Q: How can a binder grip a helical surface where greasy and aromatic side chains lie among charged and polar ones?

A: It has to cover the greasy parts while leaving the polar groups with partners or access to water. Here the target is a carboxymuconolactone decarboxylase from Sphingomonadaceae, and the binder is a nanobody. Every structure and change in binding discussed comes from computation, with nothing measured.

Q: These are the starting sequences, numbered straight along each chain without an antibody scheme.

Target: MTDTIEGRRNLGFALMGEMMGQQFADGARAKYEAGGFAADLVDIGARNAFAEAWGRPGLDRRSRSLFTLGILFTLGFARETKYHVNIALENGLTQTEIEELIYQALVYAGYPAASQGATAIEEVFRERGLIK

Nanobody: QVQLVESGGGLVQPGGSLRLSCAASRSLDDFIIVGWYRQAPGKERESVASHTVGFGTNYADSVKGRFTISRDNAKNTVYLQMNSLKPEDTAVYYCTTVRWTNPGTSWGQGTQVTVSS

In silico complex, binder last:
């Protein structure tokens, strides 16, 4: 059962490892267990962002990644956008589908958001060897 | 591609100190994670210290209070200060990074630390 606080925390860290990489998840758990400044933010992230949002069955992770990228394009968080392009690939989006988000964002969020998104996607795709 | 070059290892007596350096071929701002792993003879590699953007610095329980990770962004260099060294700290120490653009861990070639009388 994942209905306990500990069960949700463990589910949250497991999802974090699947989506953000195991080294990231290990660091997050260690930060929480150390109990220092803002350690509760990590616990809230694991339980509420991952277990209670990403882990909900009503929308699949692929669709959640599409939505999340749209938000990040608009907010202009370049580093987080790059990391979530990787998460989107892990959650089953194709290169073509991710590129299409640039054009969708242009219409509704404007050229600066679309351009920021395009740069982030291009950097990730080049680093992963998916384009030249 | 990230090149990571460790230096500063060597032979040291118990209770001694060493400072490891890791020169990166890219800006440290390109990394979401920088860190240090070690591998002792016959053992699995283990995380020693790391810094992750968003939730800060973490140390293995066995090195807390003795080791400190730090960085110099202008020099693209990550450090591991190791104090009060013990024979069980004997290992090859590896610098590691994870880029924002690629979730795979990049590894240096390693530097040997030997703690013995």
């Amino acid at each position: 059962m994942t209905d306990t606080i500990e069960g949700r925390r463990n589910l949250g860290f497991a999802l974090m490892g699947e989506m953000m990489g195991q080294q990231f998840a290990d660091g997050a758990r260690a930060k929480y267990e150390a109990g220092g400044f803002a350690a509760d933010l990590v616990d809230i992230g694991a339980r509420n962002a991952f277990a209670e949002a990403w882990g909900r069955p009503g929308l699949d992770r692929r669709s959640r990644s599409l939505f999340t990228l749209g938000i990040l394009f608009t907010l202009g968080f370049a580093r987080e956008t790059k990391y979530h392009v990787n998460i989107a690939l892990e959650n089953g989006l194709t290169q073509t589908e991710i590129e299409e988000l640039i054009y969708q964002a242009l219409v509704y969020a404007g050229y600066p958001a679309a351009s920021q998104g395009a740069t982030a996607i291009e950097e990730v795709f080049r680093e992963r060897g998916l384009i030249k | 591609q990230v090149q990571l070059v460790e230096s500063g290892g060597g032979l040291v007596q118990p209770g001694g100190s060493l400072r490891l350096s890791c020169a990166a071929s890219r800006s440290l701002d390109d990394f979401i994670i920088v860190g240090w792993y070690r591998q002792a003879p016959g053992k699995e590699r283990e995380s020693v210290a790391s810094h992750t953007v968003g939730f800060g610095t973490n140390y293995a329980d066995s090195v807390k209070g003795r080791f400190t990770i730090s960085r110099d962004n202008a020099k693209n260099t990550v450090y591991l200060q190791m104090n009060s060294l013990k024979p069980e700290d004997t290992a090859v120490y590896y610098c590691t990074t994870v880029r924002w653009t690629n979730p795979g861990t990049s590894w240096g070639q390693g530097t040997q630390v030997t703690v013995s009388s």

In the first trial, the nanobody receives F55→L and G104→R. Is it predicted to bind more strongly or more weakly than the start?

A: More strongly, so it becomes the running best and both mutations carry forward. In CDR2, F55 lies against the target's F24, G27, A28, K31 and V42. The smaller leucine gives up G27 and V42 but adds a backbone hydrogen bond to K31, perhaps by letting the loop settle differently. Position 104 in CDR3 makes no lasting contact either way, though neither mutation can be credited alone.

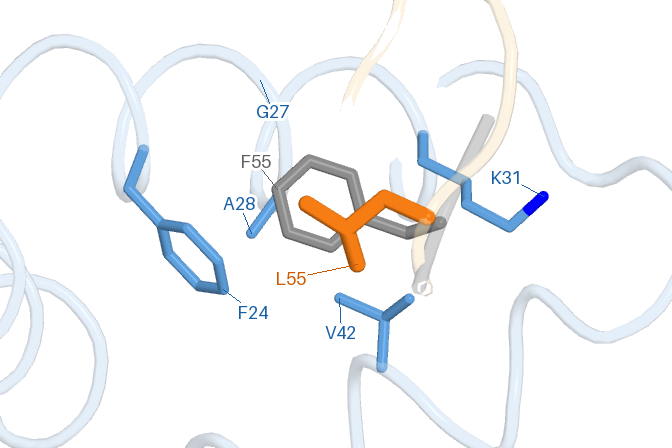
F55→L beside the target's F24, G27, A28, K31 and V42, with the old side chain gray, the new one orange and target residues blue. Dashes in these pictures mark polar contacts in a single prediction; a bond that most other predictions lack is treated as absent in the text.

Q: Would passing over T52→I mean missing a better binder?

A: No, predicted binding is about the same, and T52 stays. This CDR2 threonine rests on the target's F24. Isoleucine, with a carbon branch replacing the hydroxyl, also reaches G27, but that apparently adds little.

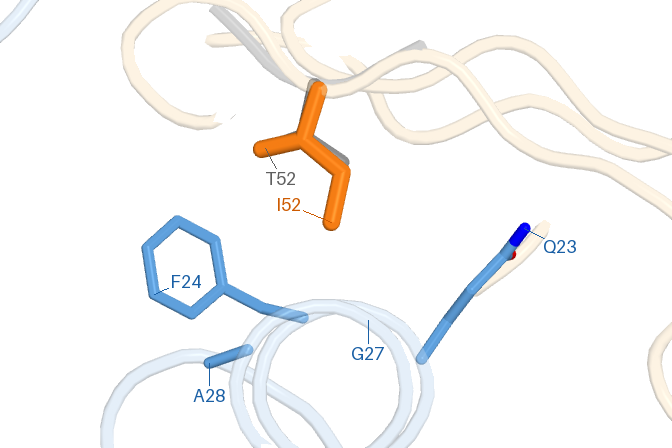
T52→I near the target's Q23, F24, G27 and A28.

Q: With R99→N and T105→Q in CDR3, does the binder become less sticky?

A: Yes, it is predicted to be less sticky than the running best. The salt bridge from position 99 to the target's E127 becomes a neutral hydrogen bond. Q105 still bonds to the target's Q23, but the binder's Y37, T96 and V98 all lose that residue. The longer glutamine may displace them, and a new backbone bond from W100 to the target's N86 seemingly cannot compensate.

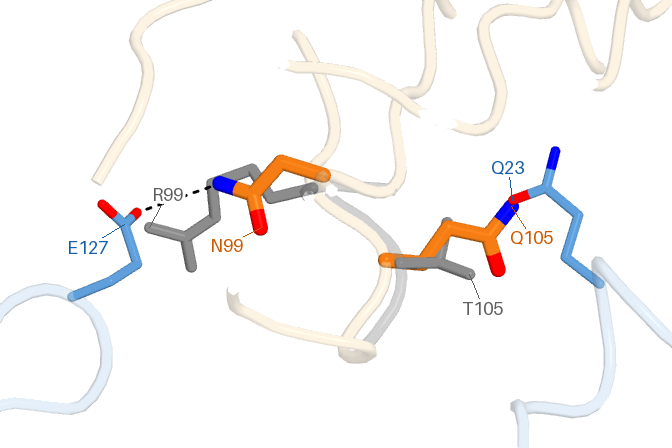
R99→N and T105→Q with the target's Q23 and E127.

Q: Is binding worse or better with I33→L and T101→S?

A: Far worse in the prediction, which finds no dependable placement for the binder. In the running best, I33 in CDR1 covers the target's Q23 and F24, while T101 in CDR3 meets E123, V124 and E127 and makes a backbone hydrogen bond to N86. Both replacements remove branching next to the backbone, which could loosen the fit.

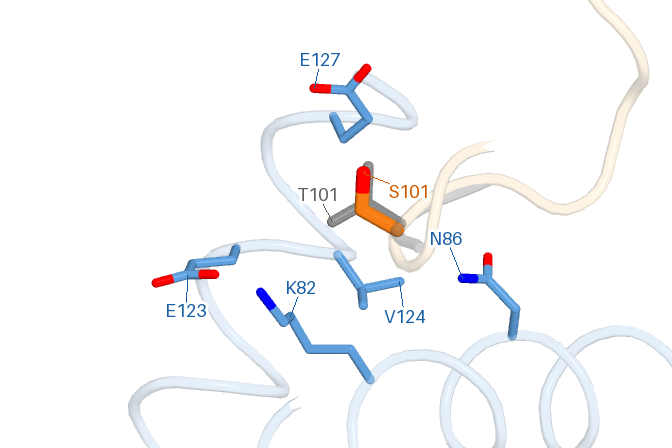
T101→S among the target's K82, N86, E123, V124 and E127.

Q: Do T57→W, Y59→A and R99→L make a stronger or a weaker binder?

A: A stronger one is predicted, and all three enter the running best. In CDR2, W57 only grazes the target's K31, and position 59 has no lasting contact before or after. L99 rests against the target's E127 in place of the salt bridge, so that charge pair appears dispensable. The binder's N58 trades a hydrogen bond to the target's K31 for contact with G27, and the binder's N102 reaches R128. Which mutation helps is unresolved.

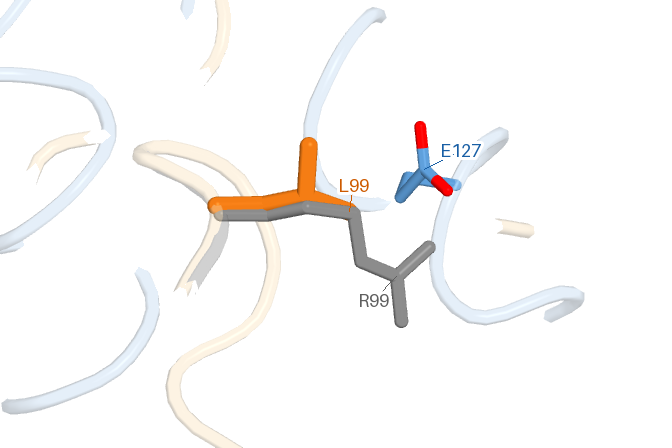
R99→L beside the target's E127.

Q: On this background, would skipping I33→L and T101→S forfeit a better binder?

A: No, predicted binding declines, although this time the complex can be modelled. L33 keeps the target's Q23 but loses F24. S101 keeps its backbone bond to the target's N86 but loses K82, which T101 touches in the running best. Isoleucine's shape, threonine's methyl group or both probably fill useful space.

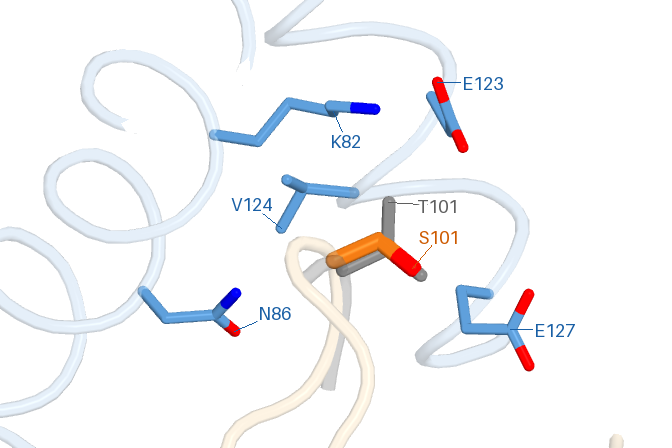
T101→S with the target's K82, N86, E123, V124 and E127.

Q: Do R26→I, D29→E and L99→D change the binder's stickiness?

A: Yes, it is predicted to be much less sticky, with no reliable bound structure. In CDR1, R26 normally forms a salt bridge with the target's E127, and D29 makes a backbone hydrogen bond to R79. Removing that arginine while putting an acid at position 99, also beside E127, plausibly turns attraction into repulsion.

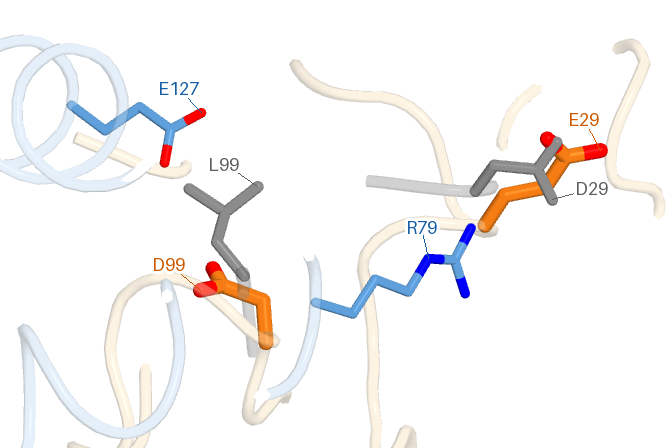
L99→D and D29→E with the target's R79 and E127.

Q: Which way does binding go with D29→S and I32→T?

A: It is predicted to worsen. S29 loses the target's R79. In CDR1, I32 spans the target's F24 and Y83, whereas threonine hydrogen-bonds to Y83 and lets go of F24. The binder's P103 also loses Y83. A small polar residue may cover these rings poorly, though the serine could share the blame.

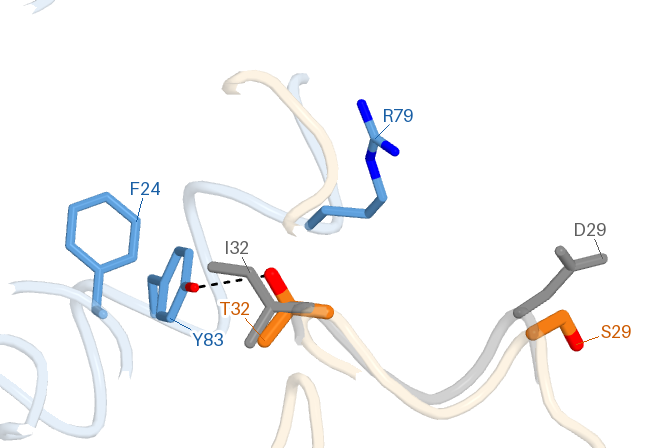
I32→T and D29→S near the target's F24, R79 and Y83.

Q: Is the variant with G35→Y and W100→N stronger or weaker than the running best?

A: Much weaker by prediction, and its position on the target is uncertain. W100 in CDR3 lies against the target's R79 and Y83, with a hydrogen bond between its backbone and that of Y83. Asparagine cannot supply so broad a surface. Tyrosine may also crowd the end of CDR1, where G35 just brushes the target's Q23.

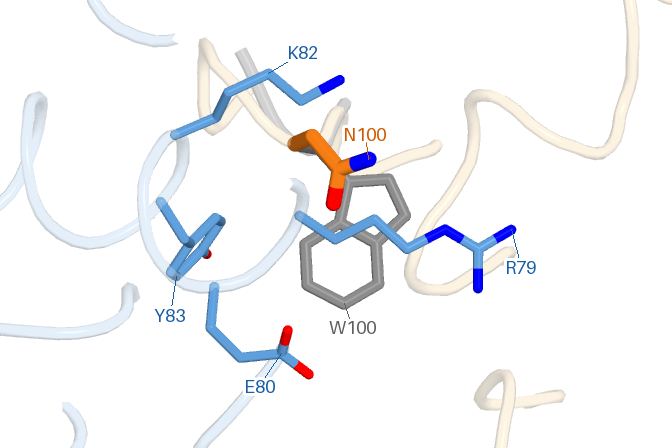
W100→N, laid onto the earlier design's pose, with the target's R79, E80, K82 and Y83.

Q: Would leaving out G56→A and T101→P cost us a better binder?

A: No, predicted binding falls sharply, and no convincing complex emerges. Proline lacks an amide hydrogen and restricts the backbone, which could disrupt the bond between position 101 and the target's N86. G56 in CDR2 only skims the target's K31, but alanine there may contribute too.

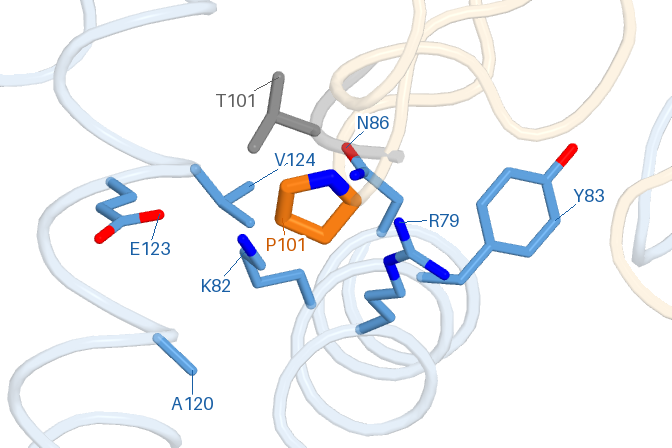
T101→P, laid onto the earlier design's pose, among the target's K82, Y83, N86, E123 and V124.

Q: Is the binder any less sticky with G56→I alone?

A: Yes, according to the prediction. Isoleucine exchanges glycine's light touch on the target's K31 for contact with F37. That new greasy contact does not explain the decline. The loop may need a backbone shape that glycine adopts more easily.

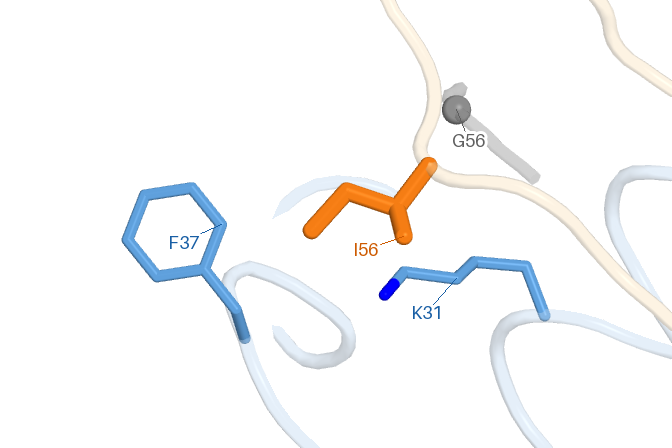
G56→I with the target's K31 and F37.

Q: Is binding worse or better with R26→Y, L99→S and T105→Q?

A: It is computed to be far worse, without a trustworthy binding arrangement. Tyrosine cannot keep R26's salt bridge to the target's E127, serine offers that residue less surface than L99, and glutamine lengthens the side chain bonded to the target's Q23. Disturbing both ends of the site may be too much.

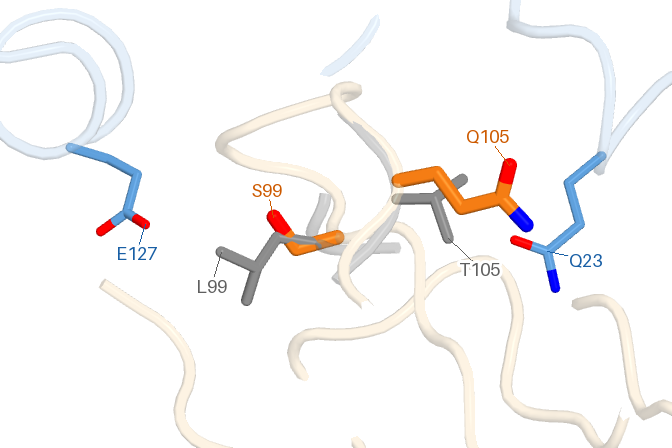
T105→Q and L99→S with the target's Q23 and E127.

Q: Do S50→L, G56→L and V98→Y give a stronger or a weaker binder?

A: A weaker one is predicted, and the binder shifts. In CDR2, L50 meets the target's D26 where serine grazed G27, and L56 leaves K31 to brush L41 and R79. In CDR3, Y98 exchanges valine's contacts with the target's Q23 and Y83 for M20 and F24, hydrogen-bonding to the M20 backbone. The binder's W57 gains contacts, but T52, L55 and N58 lose their holds on the target's F24, A28 and G27, respectively. The added bulk seems to push the binder out of place.

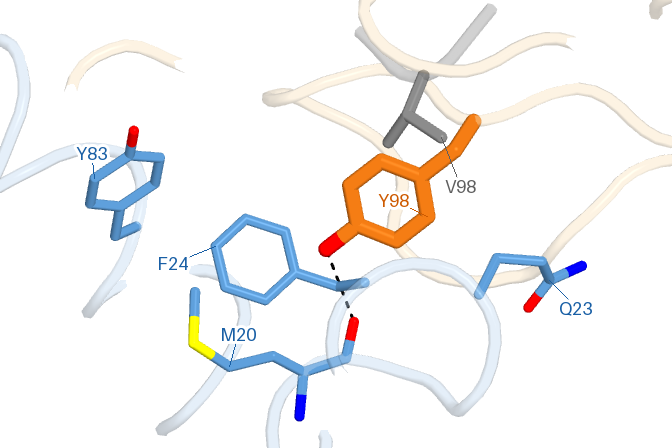
V98→Y among the target's M20, Q23, F24 and Y83.

Q: Would setting aside G35→S, T96→N and P103→H mean overlooking a better binder?

A: No, expected binding drops steeply, and the binder cannot be placed with confidence. T96, at the base of CDR3, ordinarily hydrogen-bonds to the target's Q23, close to the binder's G35. P103 sits against the target's Y83 and N86. Altered bonding around Q23 or loss of proline's compact, rigid ring could be responsible.

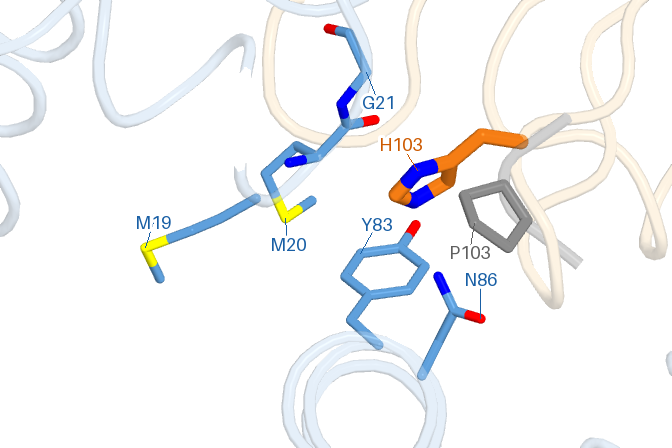
P103→H near the target's M19, M20, G21, Y83 and N86.

Q: Does G35→A affect stickiness?

A: No, it is predicted to be about equally sticky, so G35 stays. Alanine, like glycine, only brushes the target's Q23. Elsewhere, the binder's D29 gains a salt bridge to the target's R79 and W57 a backbone bond to K31, while the binder's Y37, N58 and V98 lose the target's D26, G27 and Q23, respectively. These changes appear to cancel.

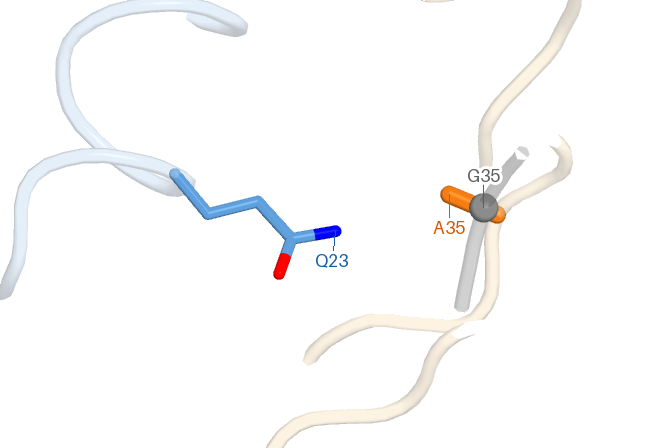
G35→A beside the target's Q23.

Q: How does binding fare with R26→H, T101→F and P103→Y?

A: Far worse, as modelled, with no credible bound position. Histidine is shorter than arginine and mostly uncharged, making it a poor partner for the target's E127. Large rings also replace the compact T101 and P103, both beside the target's N86, where there may be no room for them.

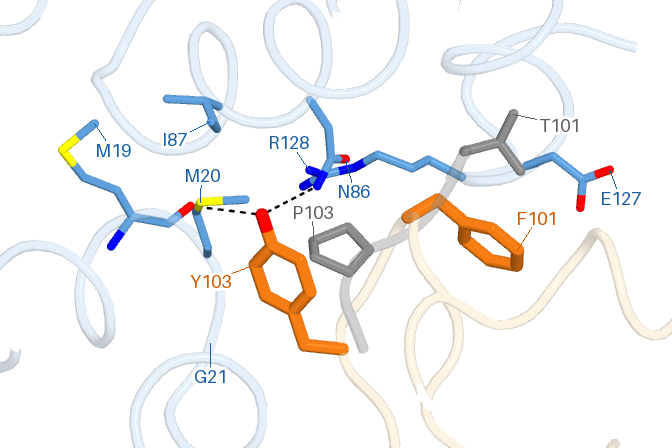
T101→F and P103→Y near the target's M19, M20, N86, I87, E127 and R128.

Q: Is the binder stronger or weaker with D29→G, L99→F and P103→L?

A: The prediction is much weaker, and the bound structure is unresolved. The mutations alter residues that touch the target's R79, E127, and Y83 and N86, respectively. Glycine and the loss of proline could loosen CDR1 and CDR3, while phenylalanine may fit less well than leucine. The causes cannot be separated.

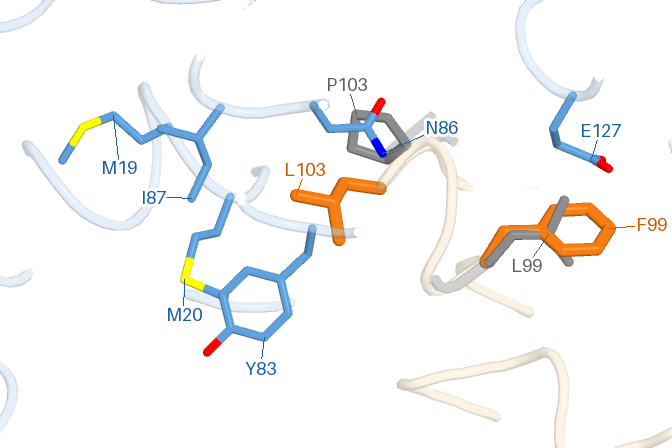
P103→L and L99→F near the target's M19, M20, Y83, N86 and E127.

Q: Would passing over I32→F mean missing a better binder?

A: Yes, it is predicted to bind better and becomes the running best. Phenylalanine keeps isoleucine's contacts with the target's F24 and Y83 and extends to M20. The gain belongs to this single mutation, probably because a broad ring covers the methionine and both aromatics more fully.

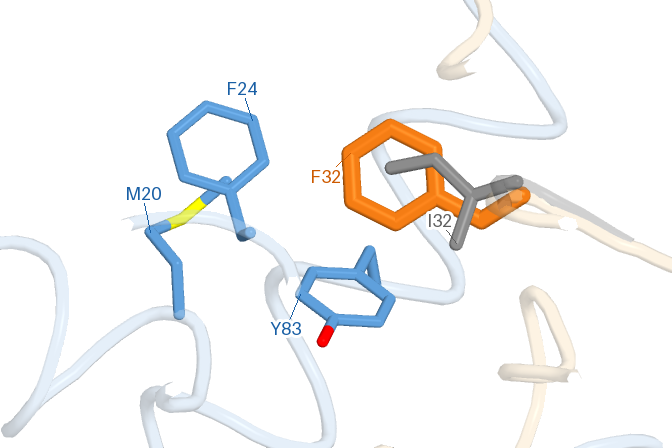
I32→F against the target's M20, F24 and Y83.

Q: Which design is best overall?

A: The one carrying I32→F, F55→L, T57→W, Y59→A, R99→L and G104→R. It is predicted to bind far better than the start, with moderate confidence in the modelled interface.

Final nanobody: QVQLVESGGGLVQPGGSLRLSCAASRSLDDFFIVGWYRQAPGKERESVASHTVGLGWNAADSVKGRFTISRDNAKNTVYLQMNSLKPEDTAVYYCTTVLWTNPRTSWGQGTQVTVSS

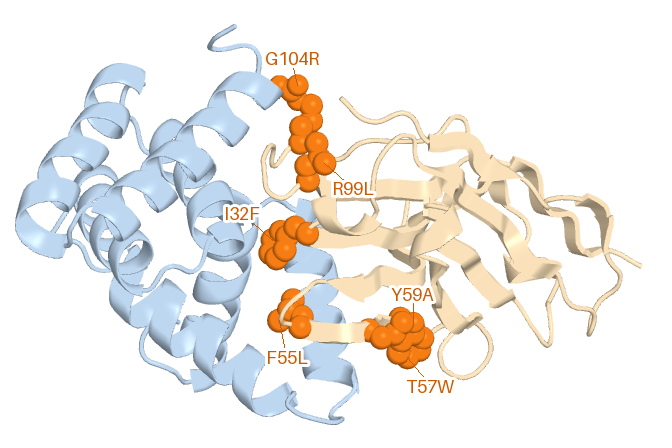
The whole final complex, with the target pale blue, the binder pale orange and side chains that differ from the start as orange spheres.

Q: What does this target want from a binder?

A: The predictions favor nonpolar cover for the target's M20, F24 and Y83, most clearly an aromatic at binder position 32, supported by I33 and L55. They favor keeping the binder's Y37, T96, V98 and T105 around the target's Q23. Along the target's R79 to N86, they favor the broad W100 and compact T101 and P103, with the backbone hydrogen bonds to Y83 and N86 intact. At the target's E127, the favored design offers a positive charge from R26 and a leucine at 99. Most of these preferences are tentative because the mutations come in groups.

The predictions argue against bulk at binder position 56 and, less directly, against an acid at 99, a small polar residue at 32, or large side chains at 35, 101 and 103. They favor added contact that fills the greasy patch without unseating the rest of the interface.